The target is sporulation protein YtfJ.

Target sequence: MDNYKELAQLVRSAAGKAQLTLMQGIVRKVSGLTCEVEIGGIAVPDVRLRASEAADGGQMLVTPKTGSAVIVGSLSGDLTQLVVLAVDQAESITINGGKLGGLINIEPLTQKINELVQAFNAHTHQGFHGPTGPPLKPAQQLNKSDYEDTTIKH

Starting nanobody (VHH) sequence: DVQLVESGGGLVQPGGSLRLSCAASGFTSSIKVMGWFRQAPGKEREFIGAILLSTGSAFYAISEKGRFTISRDNSKNTLYLQMNSLRPEDTAVYYCAKFSSLSGIQGDNVDYWGQGTLVTVSS

Predicted structure:
């Protein structure tokens, strides 16, 4: 009896099959809370974009850009329960389910407010003896550095 | 054991459509993943796609151009391949397969093969 062949067969059967854990893929299309990802020449559907599948629990959603790279993890050890773990390029980011609306672009907002300050400082009213002069105490222009948080940029 | 029998092959003109069937019998309660391969004359066997029977989620080779659709009918233990807009280069023997898992969609993960059904696309 060939003990080497028997041992080799036993080792192979005990080692089991390789399991998938982390994979890189290319986003092929996005469908709401899932996407299709190309991994190793296979189009893998229904890859989750969030940690859960609960419809009312999805408060943080990063939607990857089609054609961009993602890192996905397998919850099952094969291709059937994949979750996006890292996004290279985001088409959009929704926080708090979008309840509070979009983020402000600070430069355009500051400019719009300062246009209002200019208009205020130049305006007059009709008085008994003709138009009044402008406000005696002009409003001060805003500087975005007084209220911008630069630790988070977009 | 599991036995897989393909049917529905034949001669079809370019631009035509054909639906292949794969009937599974034997110990079918253990089948979770099935799929389709094809082998053109003188070429290696080529993966087309696979389906998870419990959910109906289908996985296709990227080289497919969206002309083929895999579906199943669990009540009949039957796997289908719908082929549309057929071209002469689709001429091949088409094989049904039962996979051991979806860890990799390659021939060495196949537990059982069908006998194959020939599809010929010519005018």
């Amino acid at each position: 009896m060939d003990n080497y062949k028997e041992l080799a067969q036993l080792v192979r059967s005990a080692a089991g099959k390789a399991q998938l854990t982390l994979m890189q893929g290319i986003v092929r299309k996005v469908s709401g809370l899932t996407c299709e990802v190309e991994i190793g020449g296979i189009a893998v559907p229904d890859v989750r974009l969030r940690a859960s599948e609960a419809a009312d629990g999805g408060q943080m959603l990063v939607t990857p850009k089609t054609g961009s790279a993602v890192i996905v993890g397998s919850l099952s050890g094969d291709l059937t329960q994949l979750v996006v773990l890292a996004v290279d390029q985001a088409e959009s980011i929704t926080i708090n389910g979008g309840k509070l609306g979009g983020l402000i672009n600070i430069e355009p907002l500051t400019q719009k407010i300062n246009e209002l300050v200019q208009a205020f400082n130049a305006h007059t009213h009709q008085g008994f003896h003709g138009p009044t002069g402008p406000p005696l105490k002009p409003a001060q222009q805003l500087n975005k550095s007084d209220y911008e948080d630069t630790t988070i940029k977009h | 054991d599991v036995q897989l029998v393909e049917s529905g092959g034949g001669l079809v003109q370019p631009g035509g459509s054909l639906r292949l069937s794969c009937a599974a019998s034997g110990f079918t309660s253990s089948i979770k993943v099935m799929g389709w391969f094809r082998q053109a004359p003188g070429k290696e066997r080529e993966f087309i796609g696979a389906i998870l029977l419990s959910t109906g989620s289908a996985f296709y080779a990227i080289s497919e151009k969206g002309r083929f659709t895999i579906s199943r009918d669990n009540s009949k233990n039957t796997l289908y391949l719908q082929m549309n807009s057929l071209r002469p280069e689709d001429t091949a023997v088409y094989y049904c397969a039962k996979f051991s898992s979806l860890s990799g969609i390659q021939g060495d993960n196949v537990d059982y093969w069908g006998q194959g059904t020939l599809v010929t696309v010519s005018s």

All structures and binding effects described here are computed predictions, and none has been measured.

The mutant F59E+S100R is predicted to bind more weakly than the starting nanobody, which serves as the template. It puts an acid in place of an aromatic ring in CDR2 and adds a long basic side chain to CDR3. Neither design settles into a reliable binding position, so contacts cannot explain the difference.

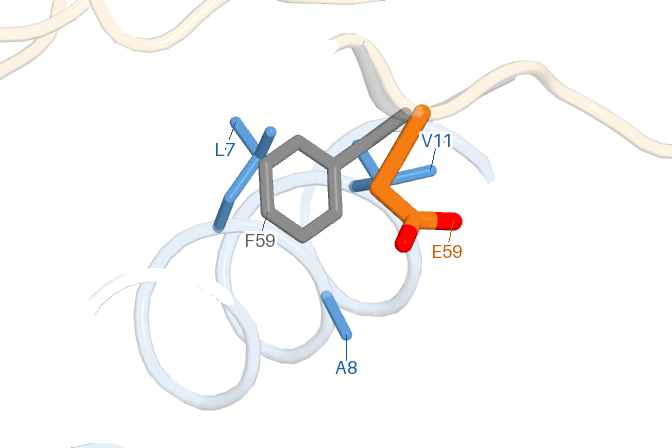
F59E near target L7, A8 and V11, with the old binder laid onto the new pose, the old side chain in gray, the new one in orange and target residues in blue. In every panel, a dashed line is a polar contact in that particular model; only those that persist from model to model count as bonds in the text.

F59V+L102V+S103V is expected to hurt binding. Short, branched valines replace the CDR2 phenylalanine and two neighboring CDR3 residues. The placement on the target is again too uncertain to interpret, and the starting sequence remains the template.

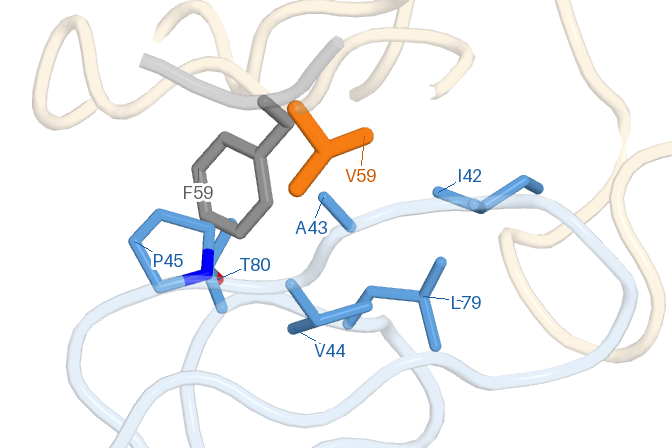
F59V with target I42 to P45, L79 and T80.

S101K+G104L is predicted to bind far more tightly and becomes the template. The nanobody now has a defined pose, in which its K101 hydrogen-bonds to the backbone of target S76 and its L104 rests against target I39. A lysine reaches farther than serine, and a leucine offers nonpolar surface that glycine lacks. Either could help anchor CDR3, but their contributions are not separated.

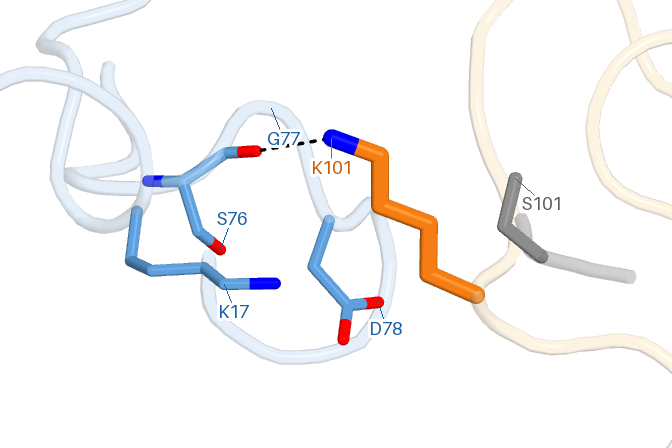
S101K with target K17, S76, G77 and D78.

K101N+S103T is expected to reduce affinity sharply. Binder N101 loses the lysine's bond to target S76 and finds no lasting partner, while position 103 trades a faint contact with target G77 and L79 for one with L20. Hydrogen bonds also disappear between binder S57 and target D46, and between the backbones of binder L102 and target L79, suggesting a disturbance beyond the mutated sites.

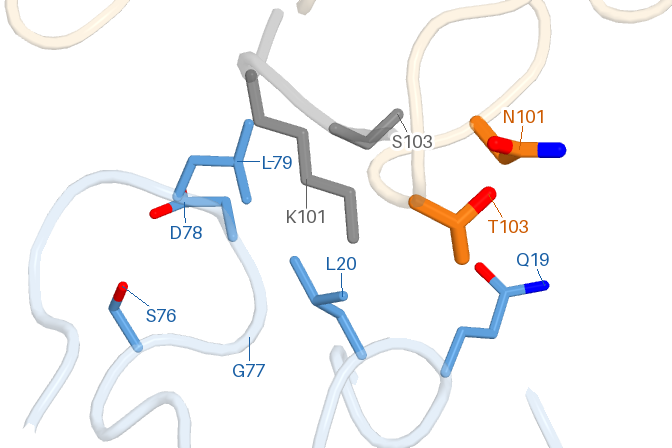
S103T and K101N with target Q19, L20 and S76 to L79.

For S57G+L102S+S103G, the prediction is much weaker binding, and the nanobody can no longer be placed reliably. The mutations remove the hydroxyl that bonds to target D46 and the leucine that lies against target L79. The added glycines may also make both loops more flexible.

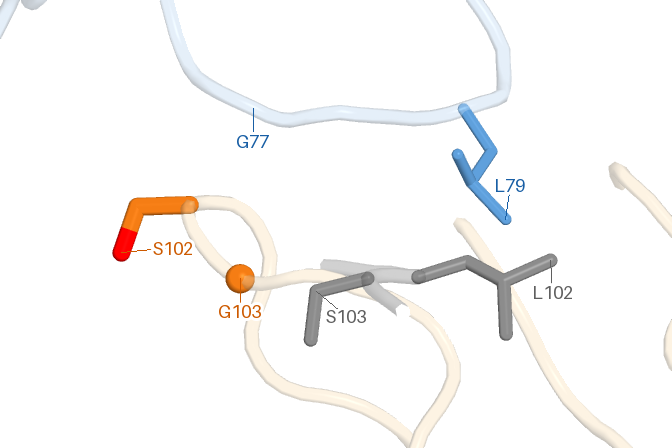
L102S and S103G, laid onto the template's pose, near target G77 and L79.

V33T+F59M+K101Y is expected to leave affinity about the same and is not carried forward. Binder position 33 loses only a marginal contact with target T80. Like the phenylalanine, M59 covers target V44, P45 and L79, though it exchanges T80 for I42. Binder Y101 gives up the bond to target S76 but leans on A18 and D78, and the binder's L102 backbone gains a hydrogen bond to that aspartate. The gains and losses may roughly cancel.

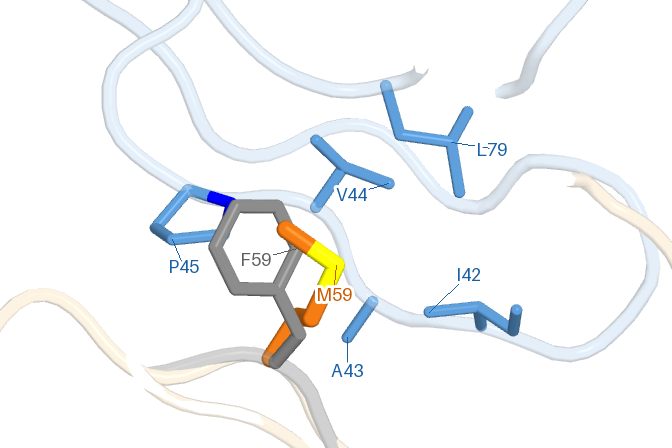
F59M with target I42 to P45 and L79, the old binder superposed on the new pose.

S57H+S103A+L104E is expected to hurt binding severely. No dependable pose remains, but the template suggests two causes. Glutamate brings a charge to where binder L104 meets the nonpolar target I39, and histidine may be too large to reproduce the serine's hydrogen bond with target D46.

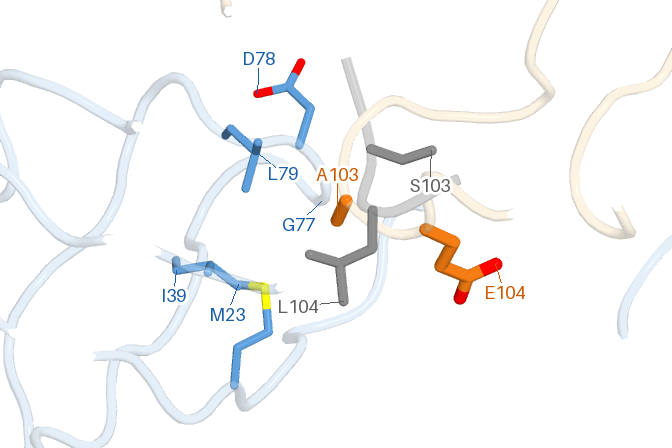
S103A and L104E with target M23, I39 and G77 to L79.

With A58E+F59I+L102M, predicted affinity falls steeply and the binding position becomes uncertain. In the template, binder A58 grazes target A43 and P45, binder F59 spreads over target V44, P45, L79 and T80, and binder L102 holds target L79. A new charge beside this largely nonpolar patch, or a branched side chain in place of the flat ring, could fit poorly, though no single mutation can be blamed.

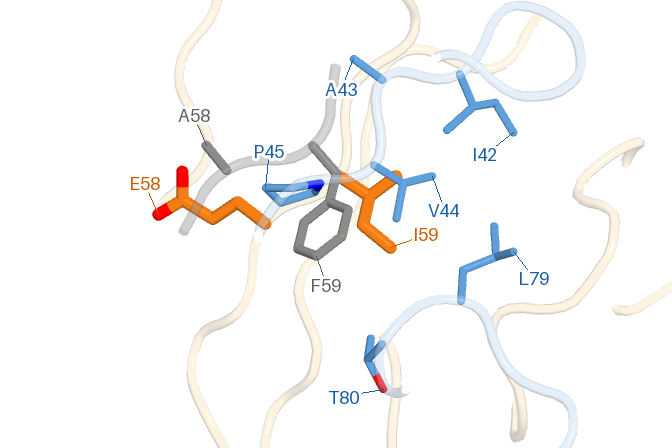
F59I and A58E with target I42 to P45, L79 and T80.

F59W+K101L+L102A is predicted to bind more weakly. The pose shifts, with binder W59 reaching target I42 but leaving P45. Binder L101 lies against target L79 instead of bonding to S76, and binder A102 moves to target L20, giving up the packing and backbone bond with L79. The binder also loses the S57 bond to target D46 and the I62 contact with target I42. The new nonpolar contacts apparently do not repay these losses.

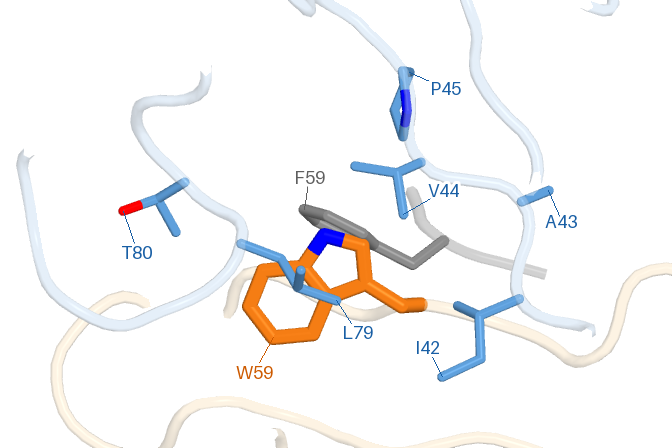
F59W with target I42 to P45, L79 and T80.

L102M+Q106P+D108E is expected to enhance affinity, and all three mutations join the template. Binder M102 keeps the packing and backbone bond with target L79, and its backbone adds a hydrogen bond to target D78. Binder P106 sits against target I42 as the glutamine does, while position 108 has no stable contact before or after. Binder K101 now lies along target D78 and K17 and bonds to the backbone of target K17 and A18. A flexible methionine and a rigid proline may together seat the loop better, but the credit belongs to the set.

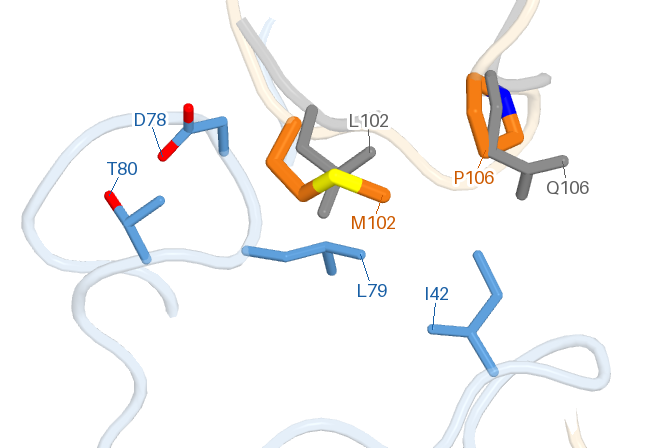
L102M and Q106P with target I42 and D78 to T80, the old binder laid onto the new pose.

A58L+K101G is predicted to bind far more weakly than this new template. Glycine retains none of the lysine's contacts with target K17, A18 and D78, and binder L58 only brushes target P45. The nanobody shifts, losing the hydrogen bonds from its S57 to target D46 and from its M102 backbone to target D78, along with the contact of its F59 with target T80. M102 now presses against D78, which seems to be little compensation.

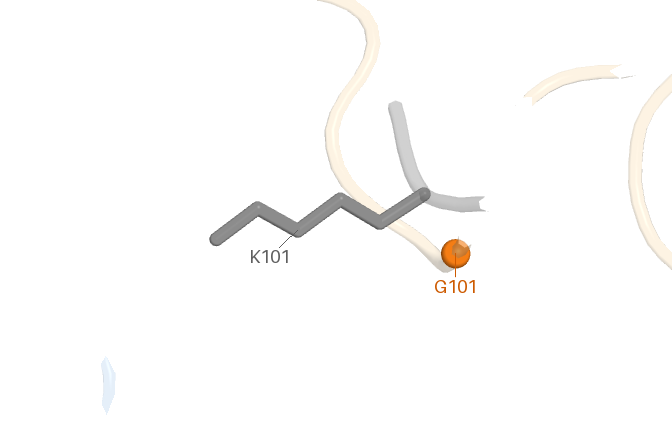
K101G, with the old binder laid onto the new pose and no target residue close enough to draw.

S100D+M102V+P106S is expected to reduce affinity greatly, and it yields no trustworthy pose. Binder S100 only skims target K17 in the template, and an acid near that lysine does not rescue this combination. Valine may lack the reach to cover target L79, while serine gives up the proline's rigidity and its nonpolar surface against target I42.

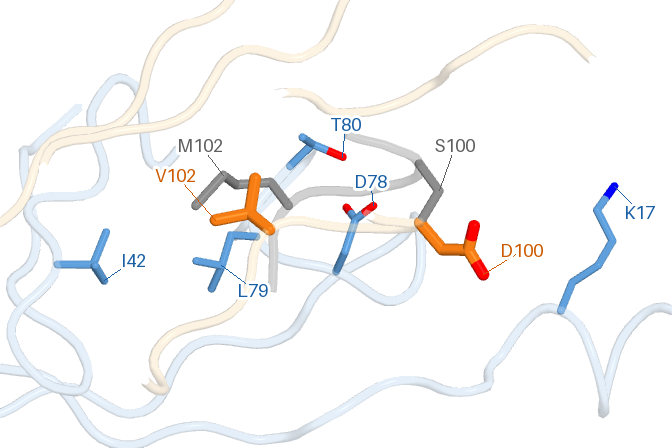
M102V and S100D with target K17, I42 and D78 to T80.

For F59H+S103L+L104F, much weaker binding is predicted. Without a credible pose, the reasons can only be inferred. Histidine makes the ring on the target's V44, P45 and L79 patch more polar, and the enlarged side chains at binder 103 and 104 may crowd the space around target L20, I39 and L79.

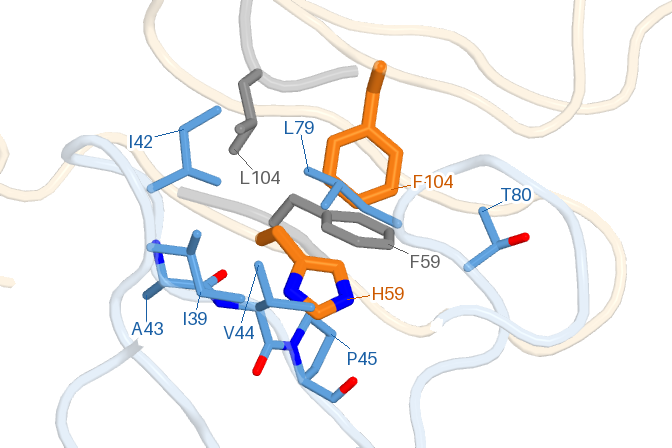
F59H and L104F, laid onto the template's pose, with target I39, I42 to P45, L79 and T80.

F59Y+L104F is expected to hurt binding. Binder Y59 stays on target V44, P45 and L79 but loses T80. Whereas binder L104 nestles against target L20, I39 and L79, F104 makes only glancing contact with I39, G40, I42 and L79. Both side chains grow yet pack less well, which suggests that shape matters more than size here.

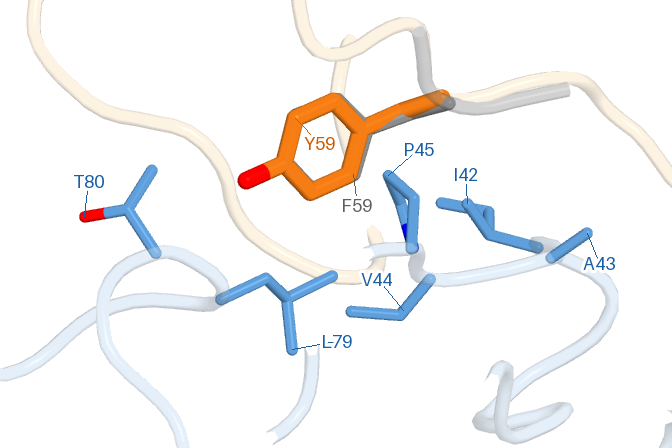
F59Y with target I42 to P45, L79 and T80.

A58W+M102S brings a large drop in predicted affinity. Despite its bulk, binder W58 still only grazes target A43 and P45. Binder S102 loses the hold on target L79 and the bond to D78, which it now merely brushes. In the altered pose, binder K101 no longer packs against target D78, nor binder L104 against target I39. Binder Y60 gains packing with target E36 and A43 and a hydrogen bond to E36, apparently too little to offset the loosened CDR3.

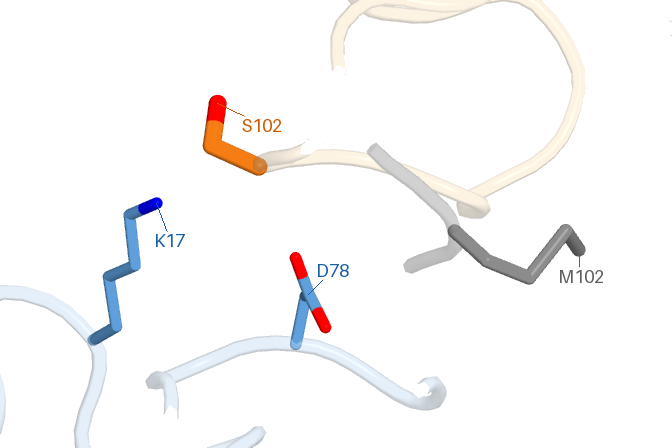
M102S with target K17 and D78, the old binder superposed on the new pose.

S57R+K101F+S103K is predicted to bind far more weakly, and its placement is too uncertain to read contacts from. In the template, binder S57 bonds to target D46, and arginine may be too long for that spot despite its complementary charge. Phenylalanine at binder 101 cannot make the lysine's hydrogen bonds to the backbone of target K17 and A18, and lysine at binder 103 would bring a charge near the nonpolar target L20, I42 and L79. Any of the three could contribute to the loss.

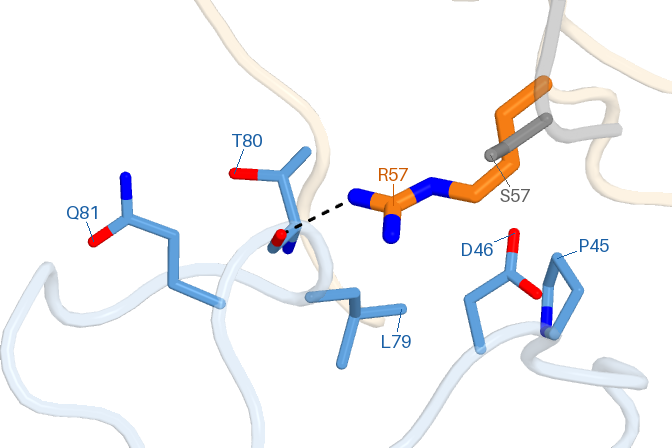
S57R with target P45, D46, L79, T80 and Q81.

K32A+S103T is predicted to bind about as tightly as the template, which stays unchanged. Binder position 32 has no persistent contact as either lysine or alanine. Binder S103 lightly touches target L20, I42 and L79, and T103 does the same with I42 and L79, so neither mutation appears to disturb anything important.

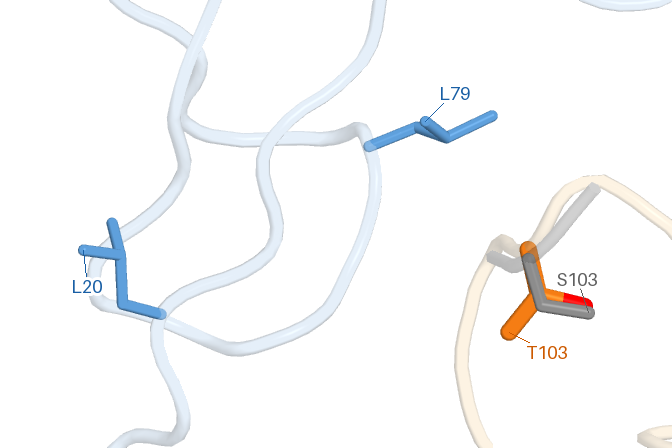
S103T with target L20 and L79.

The best design overall is S101K+L102M+G104L+Q106P+D108E, with all of its mutations in CDR3. It is predicted to bind far more tightly than the starting nanobody, although confidence in the modelled interface is only moderate.

Final sequence: DVQLVESGGGLVQPGGSLRLSCAASGFTSSIKVMGWFRQAPGKEREFIGAILLSTGSAFYAISEKGRFTISRDNSKNTLYLQMNSLRPEDTAVYYCAKFSKMSLIPGENVDYWGQGTLVTVSS

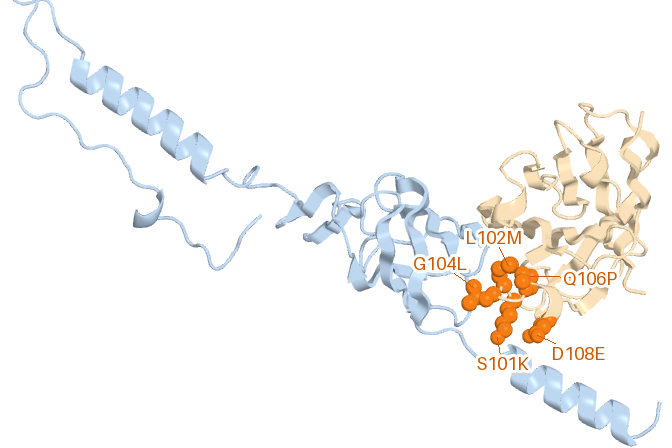
The whole final complex, with the target in pale blue, the binder in pale orange and the side chains that differ from the start as orange spheres.

The predictions favor a binder that covers the target's nonpolar residues from I39 to P45 and around L79, and secures that cover with hydrogen bonds, many involving backbone. In CDR3, they favor methionine or leucine at 102 against target L79, and leucine at 104 among target L20, I39 and L79. Binder position 101 suits a side chain long enough to reach target A18 and D78: lysine, or tyrosine in one tolerated combination. Binder P106 rests on target I42, but its benefit, like that of E108, is not isolated.

In CDR2, the predictions favor serine at 57 for its bond to target D46, a small alanine at 58, and phenylalanine at 59 over target V44, P45, L79 and T80, with methionine a possible alternative. Unmutated binder residues complete the interface. F47 meets target I42, L52 meets target T80, and the Y60 backbone pairs with that of target A43. Binder I62 forms a backbone bond with target G41 while packing among R28, E38 and G41 to A43.

The predictions disfavor mutants that lose the binder's S57 hydrogen bond, enlarge 58, put a polar or short branched residue at 59, shorten 101 or 102, or bring a charge or an aromatic ring to 104. Threonine is tolerated at 103, whereas leucine and lysine appear there only in mutants predicted to bind far more weakly. Since every mutant combines several mutations, these preferences are inferences from the overall pattern.